Reading the interface of a minibinder for a Bacteroidota dUTPase

The starting design is a 65-residue minibinder that lays two helices against dUTP diphosphatase from Bacteroidota. Every structure and outcome here is a computer prediction, and none has been tested by experiment.

Target sequence: MCITIKIFNTSPNPLPNYGTKGSSGMDLRAYLKNNITIHSMERKIIKTGLFIEIPKGYEGQIRPRSGLALTHGVTVLNDPGTIDSDYRGEIKILLLNLSNHPFIIENGNRIAQIIFYKYEKIEWDPTN

Starting binder: PTEQEKADMVKFMLQAAPAFLQDLKDMLEEGKKNGTEEEVAKEVAEMLADFMAAFKKKYDKVQSQ

Folding the sequences together gives this model.
């Protein structure tokens, strides 16, 4: 049994999906009108065109794709990028290029992944 | 779907609009600073068109269920 999450996709790209039966994350695609180059040691925010409503008690985490990290030296600078259950803005990905080569992103390229986690909220007991 | 469920979906999609519009404004301001205002204006117009089309498409889908 899995949870359902409302999603509003304002991009021309397909919705994220689990790539295989054992996948823990879904790849996120860049939403771009023009190609973007991330130069060596440069960081850029990339839009996805996706808006989601995560249920209370859950969070989304934006993580790098291992293939981009290995092959191109590209990571998510604020990994894991936490998406709170009350966040209503567009899902955006902050990429950093740690290689010595420019990295070009085109619309629809899979540039990160998102994983959903259940977490516990706590209340402090200050009296010990 | 109930009328309340349809209204909830519209509300969910409308919650995206303030952030989306602010992003478009920020893009235009950056374009002005970088001397790329005309190119950025085209991008912004296309993104706005995408947003409106997606809103309509989702709304139509909800109404037809």
């Amino acid at each position: 049994m899995c949870i359902t999450i409302k999603i509003f996709n304002t991009s021309p790209n397909p919705l994220p999906n689990y790539g295989t039966k054992g996948s823990s994350g879904m790849d996120l695609r860049a939403y771009l009108k023009n190609n973007i180059t991330i130069h060596s040691m440069e960081r850029k925010i990339i839009k996805t065109g996706l808006f989601i409503e995560i249920p209370k008690g859950y969070e989304g985490q934006i993580r790098p794709r291992s293939g981009l990290a290995l092959t191109h030296g590209v990571t998510v600078l604020n990994d894991p990028g936490t998406i709170d259950s009350d966040y209503r803005g567009e899902i955006k990905i902050l990429l950093l290029n740690l290689s010595n080569h420019p990295f070009i992103i085109e619309n629809g390229n899979r540039i990160a992944q998102i994983i959903f986690y259940k977490y516990e909220k706590i209340e402090w007991d200050p009296t010990n | 779907p109930t009328e309340q469920e349809k209204a909830d979906m519209v509300k969910f999609m409308l919650q995206a609009a303030p952030a989306f519009l602010q992003d478009l404004k920020d893009m235009l301001e950056e374009g002005k600073k970088n001397g790329t205002e005309e190119e950025v204006a085209k991008e912004v117009a296309e993104m706005l068109a995408d947003f409106m089309a997606a809103f309509k498409k989702k709304y139509d889908k909800v109404q037809s269920q």

The binder's Phe12, Met13 and Ala16 on the first helix, and Phe51, Ala54 and Phe55 on the second, gather around the target's Phe8, which sits in a strand. The target has its own Phe51 nearby. Further out, the binder's Gln15 hydrogen-bonds to target Arg88, Asp23 forms salt bridges with target Lys47 and Lys92, and Asp50 pairs with target Lys33.

Each step makes substitutions in the parent, meaning the best design so far, and is judged against it. Substituted residues always belong to the binder.

1. Gln15, on the first helix, rests against the target's loop residue Arg88 and hydrogen-bonds to it. With Gln15 to Glu, is predicted binding tightened or loosened? Seemingly neither, so the parent stays. Glutamate makes a salt bridge with Arg88 but also sits near the target's Glu53, and the attraction and repulsion may roughly cancel.

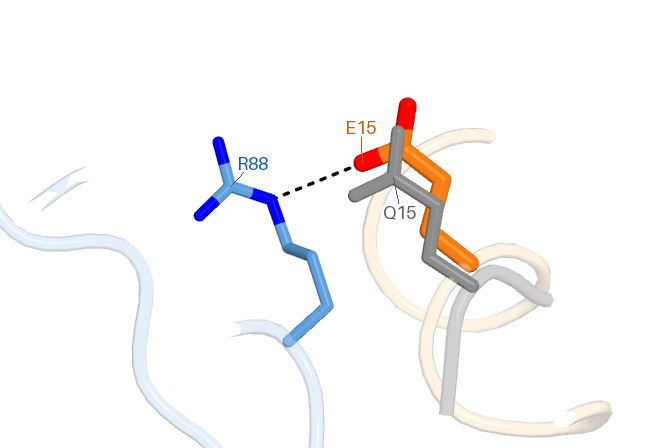
Gln15 to Glu beside target Arg88, with the old side chain gray, the new one orange and target residues blue. These views use one predicted model apiece and draw its polar contacts as dashes; a bond that most other predictions lack is treated as absent in the text.

2. Met9 has no steady contact with the target, while Met47, on the second helix, lies against target Tyr31, Lys33 and Lys47. Tighter or looser binding after Met9 to Phe and Met47 to Glu? Much looser, the prediction says, and both are dropped. Phe9 reaches target Phe8, and Glu47 pairs with target Lys47 while nearing the like-charged Glu90. Meanwhile the binder's Phe12 loses target Lys6 and Ile7, and Ala16 loses target Phe51. The first helix may be seated less well, though neither substitution can be singled out.

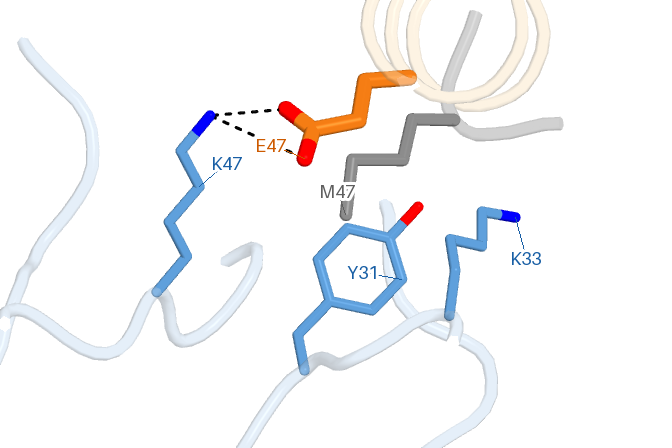
Met47 to Glu with target Tyr31, Lys33 and Lys47.

3. Phe12 nestles among the target's Lys6, Ile7, Phe8, Ile52 and Glu53. Asp23 pairs with target Lys47 and Lys92, and Glu43 leans on target Lys33. Do Phe12 to Met, Asp23 to Tyr and Glu43 to Asn make the association less stable? Yes, it is predicted to be far less stable, and the parent stands. The variant finds no reliable placement. Removing a central ring along with two acids that face lysines plausibly costs both fit and charge pairing.

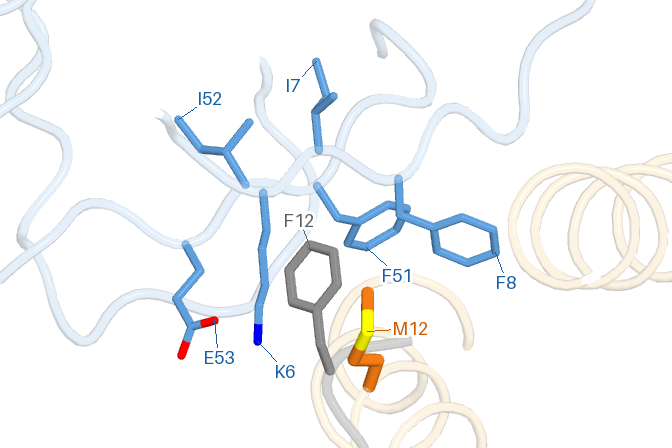
Phe12 to Met, overlaid on the parent's pose, near target Lys6, Ile7, Phe8, Phe51, Ile52 and Glu53.

4. Asp8 only grazes target Lys6, beside the patch that Phe12 covers. After Asp8 to Glu and Phe12 to Met, does the binder bind more or less avidly? Less avidly in the model, so neither is kept. Glu8 stays marginal, and Met12 retains most of the ring's neighbors but misses target Ile52. The binder's Phe55 also leaves target Phe8, a loss that a new hydrogen bond from Lys58 to the backbone of target Ile7 does not make up. Flexible methionine probably fills this spot less well than a flat ring.

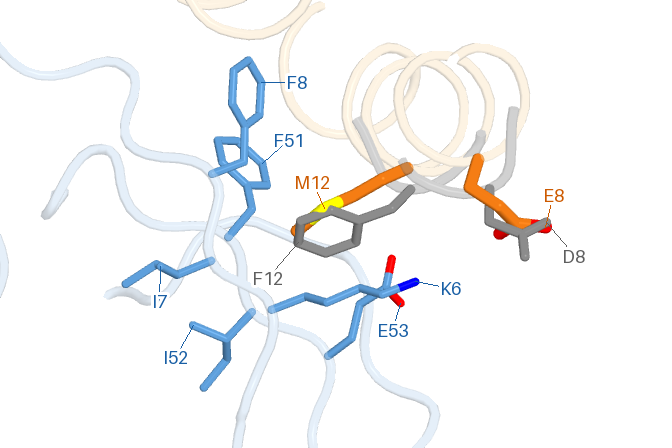
Phe12 to Met and Asp8 to Glu, with target residues including Lys6, Phe8 and Ile52.

5. Ala54 sits against the target's Phe8 and Thr10, Phe55 also meets Phe8, and Asp8 brushes target Lys6. Does a variant with Asp8 to Tyr, Ala54 to Lys and Phe55 to Leu bind more tightly than the parent? No, it is predicted to bind far less tightly and is discarded. No dependable bound arrangement emerges. A long, charged lysine may not fit where alanine did, and leucine offers Phe8 no ring, but their effects cannot be separated.

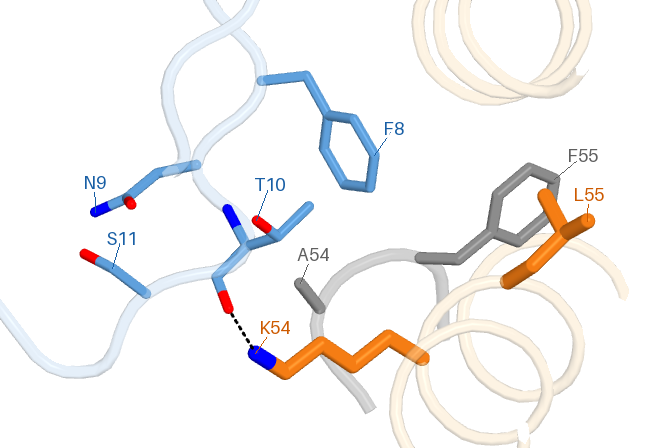
Ala54 to Lys and Phe55 to Leu beside target Phe8, Asn9, Thr10 and Ser11.

6. Lys58, late in the second helix, makes only glancing contact with target Ile7. Does Lys58 to Thr impair binding? No, predicted binding is left intact, and with nothing gained the parent remains. The shorter threonine just skims target Phe8, suggesting that this edge position does not need lysine's length or charge.

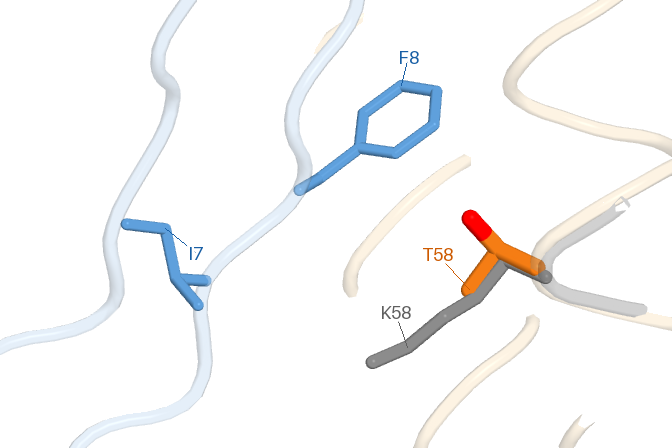
Lys58 to Thr near target Ile7 and Phe8.

7. The binder's Phe51 presses on target Phe8 and Thr10, and Phe55, one turn along, also touches Phe8. With Phe51 to Gln and Phe55 to Met, is binding tightened or loosened? Greatly loosened, by the look of the prediction, so both rings stay. The model cannot settle on where the variant sits. Replacing two aromatics with a polar amide and a flexible chain likely dismantles much of the nonpolar cradle around Phe8.

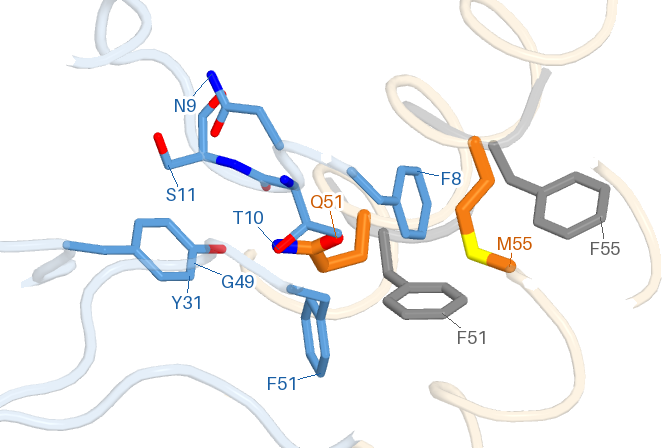
Phe51 to Gln and Phe55 to Met, overlaid on the parent's pose, near target Phe8, Thr10 and Phe51.

8. Phe12, Ala16 and Ala54 all border the target's Phe8, with Ala16 also touching target Phe51 and Ala54 touching target Thr10. Tighter or looser after Phe12 to Val, Ala16 to Asn and Ala54 to Arg? Far looser, as computed, and none is carried forward. There is no trustworthy complex to inspect. Valine could leave a gap, while asparagine and arginine bring larger, polar groups to places where a methyl group fitted.

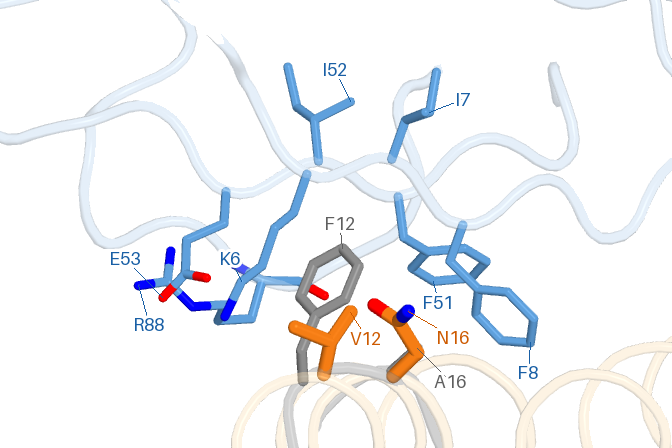
Phe12 to Val and Ala16 to Asn, overlaid on the parent's pose, near target Phe8, Phe51 and Arg88.

9. Phe12 spans the target's surface from Lys6, Ile7 and Phe8 across to Ile52 and Glu53. Does Phe12 to Pro, on its own, make the association less stable? Yes, modelled stability falls, and the parent is retained. Proline reaches only target Lys6, and the binder's Phe55 again loses target Phe8. The missing ring is a likely cause, and proline, lacking a backbone hydrogen-bond donor, may also disturb the helix.

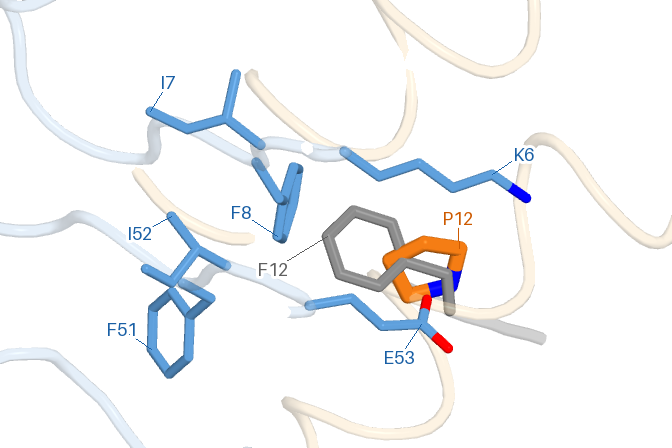
Phe12 to Pro with target residues including Lys6, Ile7, Phe8 and Ile52.

10. Phe12's target neighbors include nonpolar Phe8 and acidic Glu53, while Glu43 rests on target Lys33. After Phe12 to Asp and Glu43 to Lys, does the binder bind more or less avidly? Much less avidly, the model suggests, and the pair is set aside. The variant has no well-defined position on the target. Aspartate would put a charge on an oily patch near another acid, and lysine would face a lysine, so either could contribute.

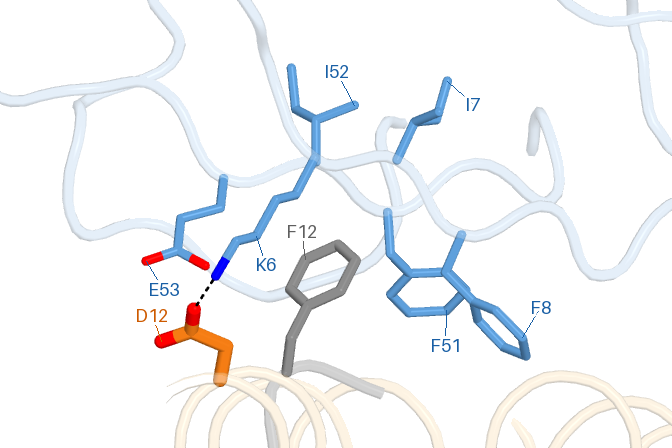
Phe12 to Asp with target residues including Phe8, Ile52 and Glu53.

11. Met9 makes no lasting contact, Gln15 hydrogen-bonds to target Arg88, and Lys58 grazes target Ile7. Does combining Met9 to Phe, Gln15 to Glu and Lys58 to Thr give tighter binding than the parent's? Yes, predicted binding is tighter, and this becomes the parent. Phe9 now lies against target Lys6, Glu15 pairs with Arg88 despite the nearby target Glu53, and Thr58 skims target Phe8. The last two substitutions were each neutral alone, but Phe9 has not been tried alone, so the gain belongs to the combination.

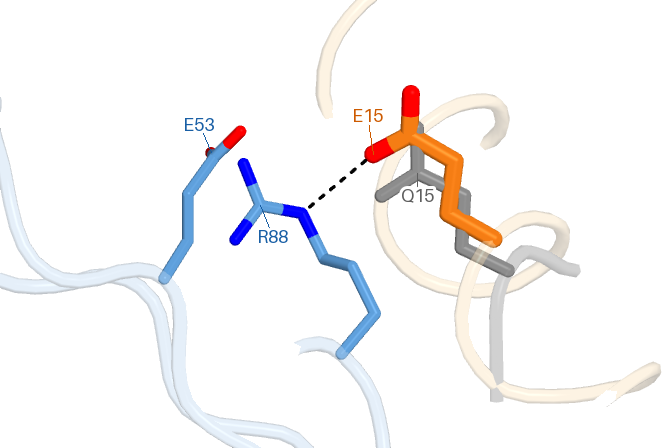
Gln15 to Glu between target Glu53 and Arg88.

12. In the new parent, Glu15 pairs with target Arg88 and Ala16 touches target Phe51. Asp50 hydrogen-bonds to target Tyr31 and forms a salt bridge with target Lys33. Do Glu15 to Met, Ala16 to Gly and Asp50 to Ser impair binding? Yes, severely in the prediction, so all are dropped. Met15 still lies along Arg88 but without a charge, and Gly16 and Ser50 hardly reach the target. Two lost salt bridges and glycine's tendency to weaken helices may all count.

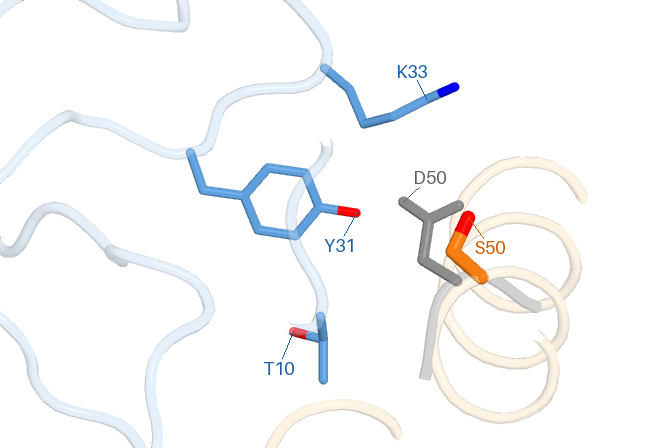
Asp50 to Ser near target Thr10, Tyr31 and Lys33.

13. Phe9 rests on the target's Lys6. With Phe9 to Leu, is binding tightened or loosened? Seemingly neither, as modelled, and the parent keeps Phe9. Leucine makes no steady contact with the target, so the ring's contact with Lys6 appears dispensable and is unlikely to explain step 11 by itself.

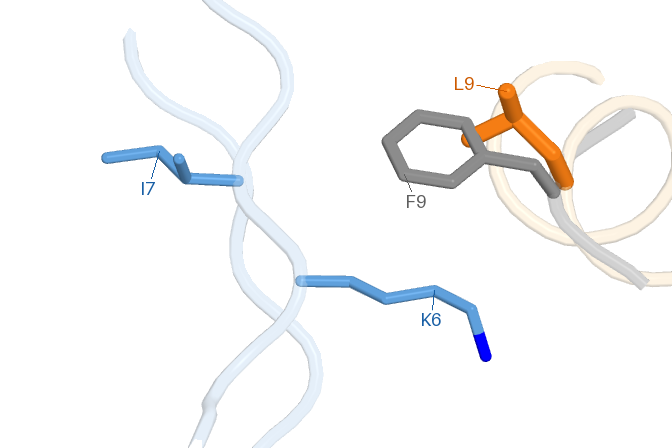
Phe9 to Leu near target Lys6 and Ile7.

14. Val44, on the second helix, has no regular target partner, while Met47 lies against target Tyr31, Lys33 and Lys47. Tighter or looser after Val44 to Ala and Met47 to Glu? Tighter, by prediction, and both pass into a new parent. Ala44 stays clear of the target, Glu47 trades methionine's packing for a salt bridge with target Lys47, and Thr58 settles onto target Phe8. An acid suits this lysine-rich area, yet Phe9 and Glu47 together fared badly in step 2, so any benefit seems to depend on the surrounding residues.

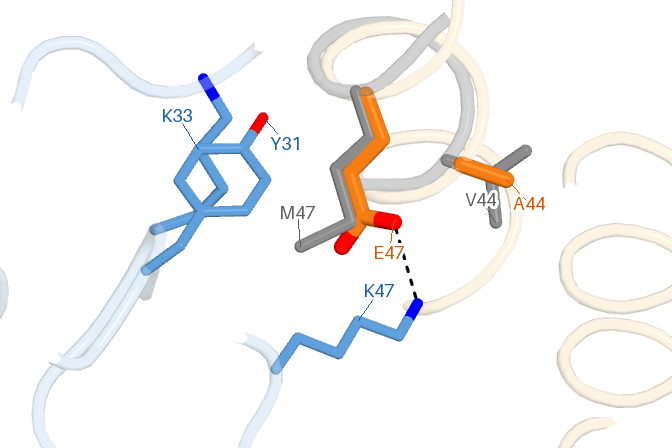
Met47 to Glu and Val44 to Ala, with target Tyr31, Lys33 and Lys47.

15. The binder's Phe51 now contacts target Phe8, Thr10 and Phe51. Ala54 meets target Phe8 and Thr10, and Glu43 meets target Lys33. Do Glu43 to Arg, Phe51 to Asn and Ala54 to Ile make the association less stable? Yes, its computed stability drops sharply, and the parent holds. No convincing docked structure appears. Plausible causes are the lost ring, crowding by branched isoleucine, and a positive charge beside Lys33.

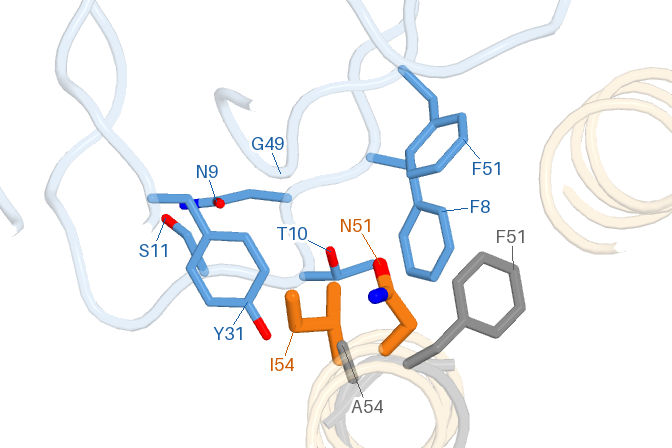
Phe51 to Asn and Ala54 to Ile, overlaid on the parent's pose, near target Phe8, Thr10 and Phe51.

16. Phe9 touches target Lys6, and the binder's Phe51 reaches both target Phe8 and target Phe51 as well as Thr10. After Phe9 to Tyr and Phe51 to Ala, does the binder bind more or less avidly? Far less avidly, it is predicted, so neither is kept. Tyr9 preserves the Lys6 contact, but Ala51 reaches only Thr10. The binder's Ala54 also loses Thr10, and Thr58 loses Phe8. Since position 9 tolerated leucine, the missing ring at 51 is the likelier cause, though it is not tested alone.

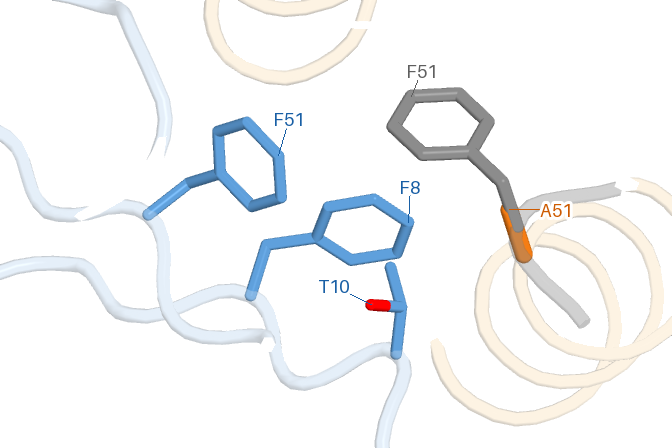
Phe51 to Ala with target Phe8, Thr10 and Phe51.

17. Glu38, Lys57 and Ser64 lie along the second helix without steady target contacts. Does a variant with Glu38 to Lys, Lys57 to Arg and Ser64 to Ala bind more tightly than the parent? No, about as tightly in the model, and the parent is unchanged. Arg57 just brushes target Asn9, the other two remain out of contact, and the binder's Glu43 slips off target Lys33. These changes are probably too peripheral to matter much.

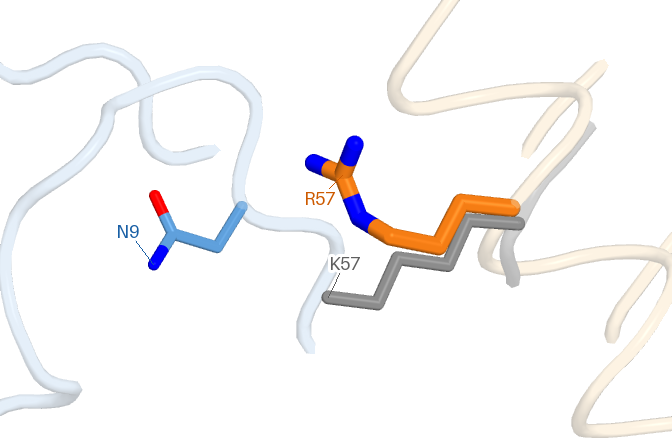
Lys57 to Arg near target Asn9.

18. Val40, early in the second helix, has no consistent contact with the target. Does Val40 to Ala impair binding? Yes, predicted binding is badly impaired, so valine stays. Alanine makes no steady contact either, and the interface offers no explanation. Valine may help hold the binder's own helices together, but that is a guess.

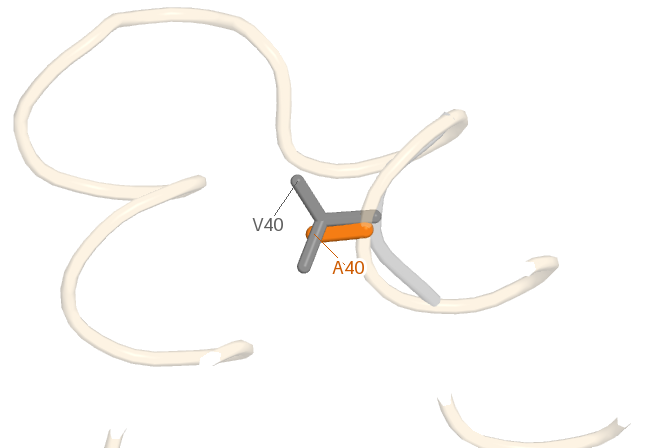
Val40 to Ala, with no target residue close enough to draw.

19. Pro18 sits within the first helix and has no steady target partner. With Pro18 to Ala, is binding tightened or loosened? Tightened, by the look of the prediction, and the variant becomes the parent. Ala18 gains no contact. The binder's Asp23 is no longer near the like-charged target Glu90, while Glu43 leaves target Lys33 and Asp50 loses its hydrogen bond to target Tyr31. Those shifts do not clearly explain the gain. Alanine can restore a backbone hydrogen bond, so a more regular helix may be responsible.

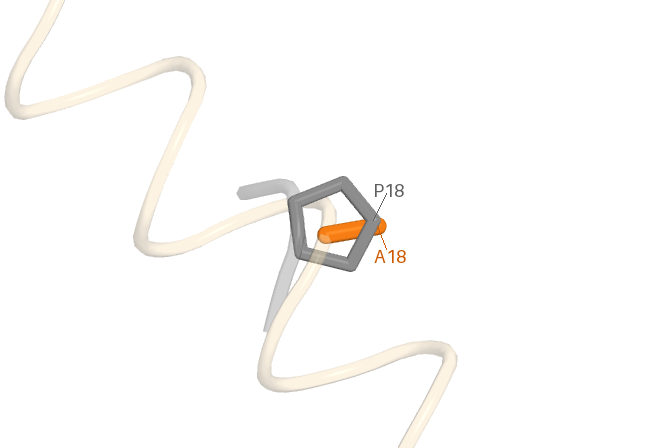
Pro18 to Ala, with no target residue near enough to show.

The design from step 19 is the best overall, with a confidently modelled interface and predicted binding far better than the start's. It carries Met9 to Phe, Gln15 to Glu, Pro18 to Ala, Val44 to Ala, Met47 to Glu and Lys58 to Thr.

Final binder: PTEQEKADFVKFMLEAAAAFLQDLKDMLEEGKKNGTEEEVAKEAAEELADFMAAFKKTYDKVQSQ

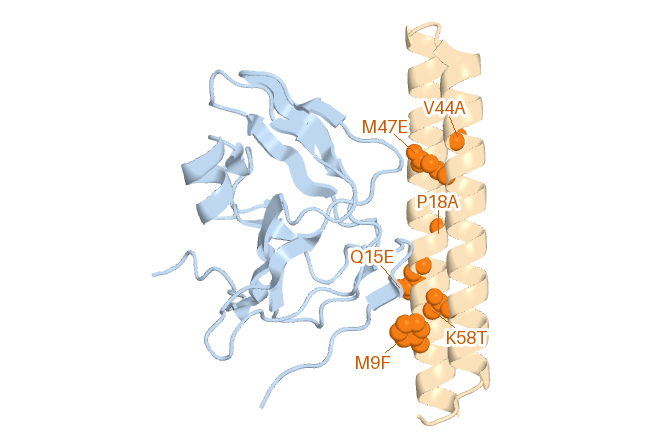
The final complex, with the target pale blue, the binder pale orange and side chains that differ from the start as orange spheres.

For this target, the predictions favor a nonpolar center built over its Phe8 and Phe51. The binder's Phe12 and Phe51 carry that center, supported by Met13, Phe20, Phe55 and Thr58. Every variant that replaced the ring at 12, 51 or 55 fared worse, although only position 12 was changed alone. Small alanines appear to suit positions 16 and 54, on evidence from combined substitutions.

Around the center, the predictions favor acids facing the target's basic residues: Glu15 with Arg88, Asp23 with Lys92, Glu47 with Lys47 and Asp50 with Lys33. An added salt bridge is no guarantee of improvement, and the target's Glu53 and Glu90 lie close enough to push back. Position 9 accepts leucine as well as phenylalanine, and position 58 does not need its lysine.

Away from the interface, the predictions prefer alanine to proline at 18 and valine to alanine at 40. They argue against shrinking the central rings, putting polar or charged groups among them, or crowding the alanines that sit against the target.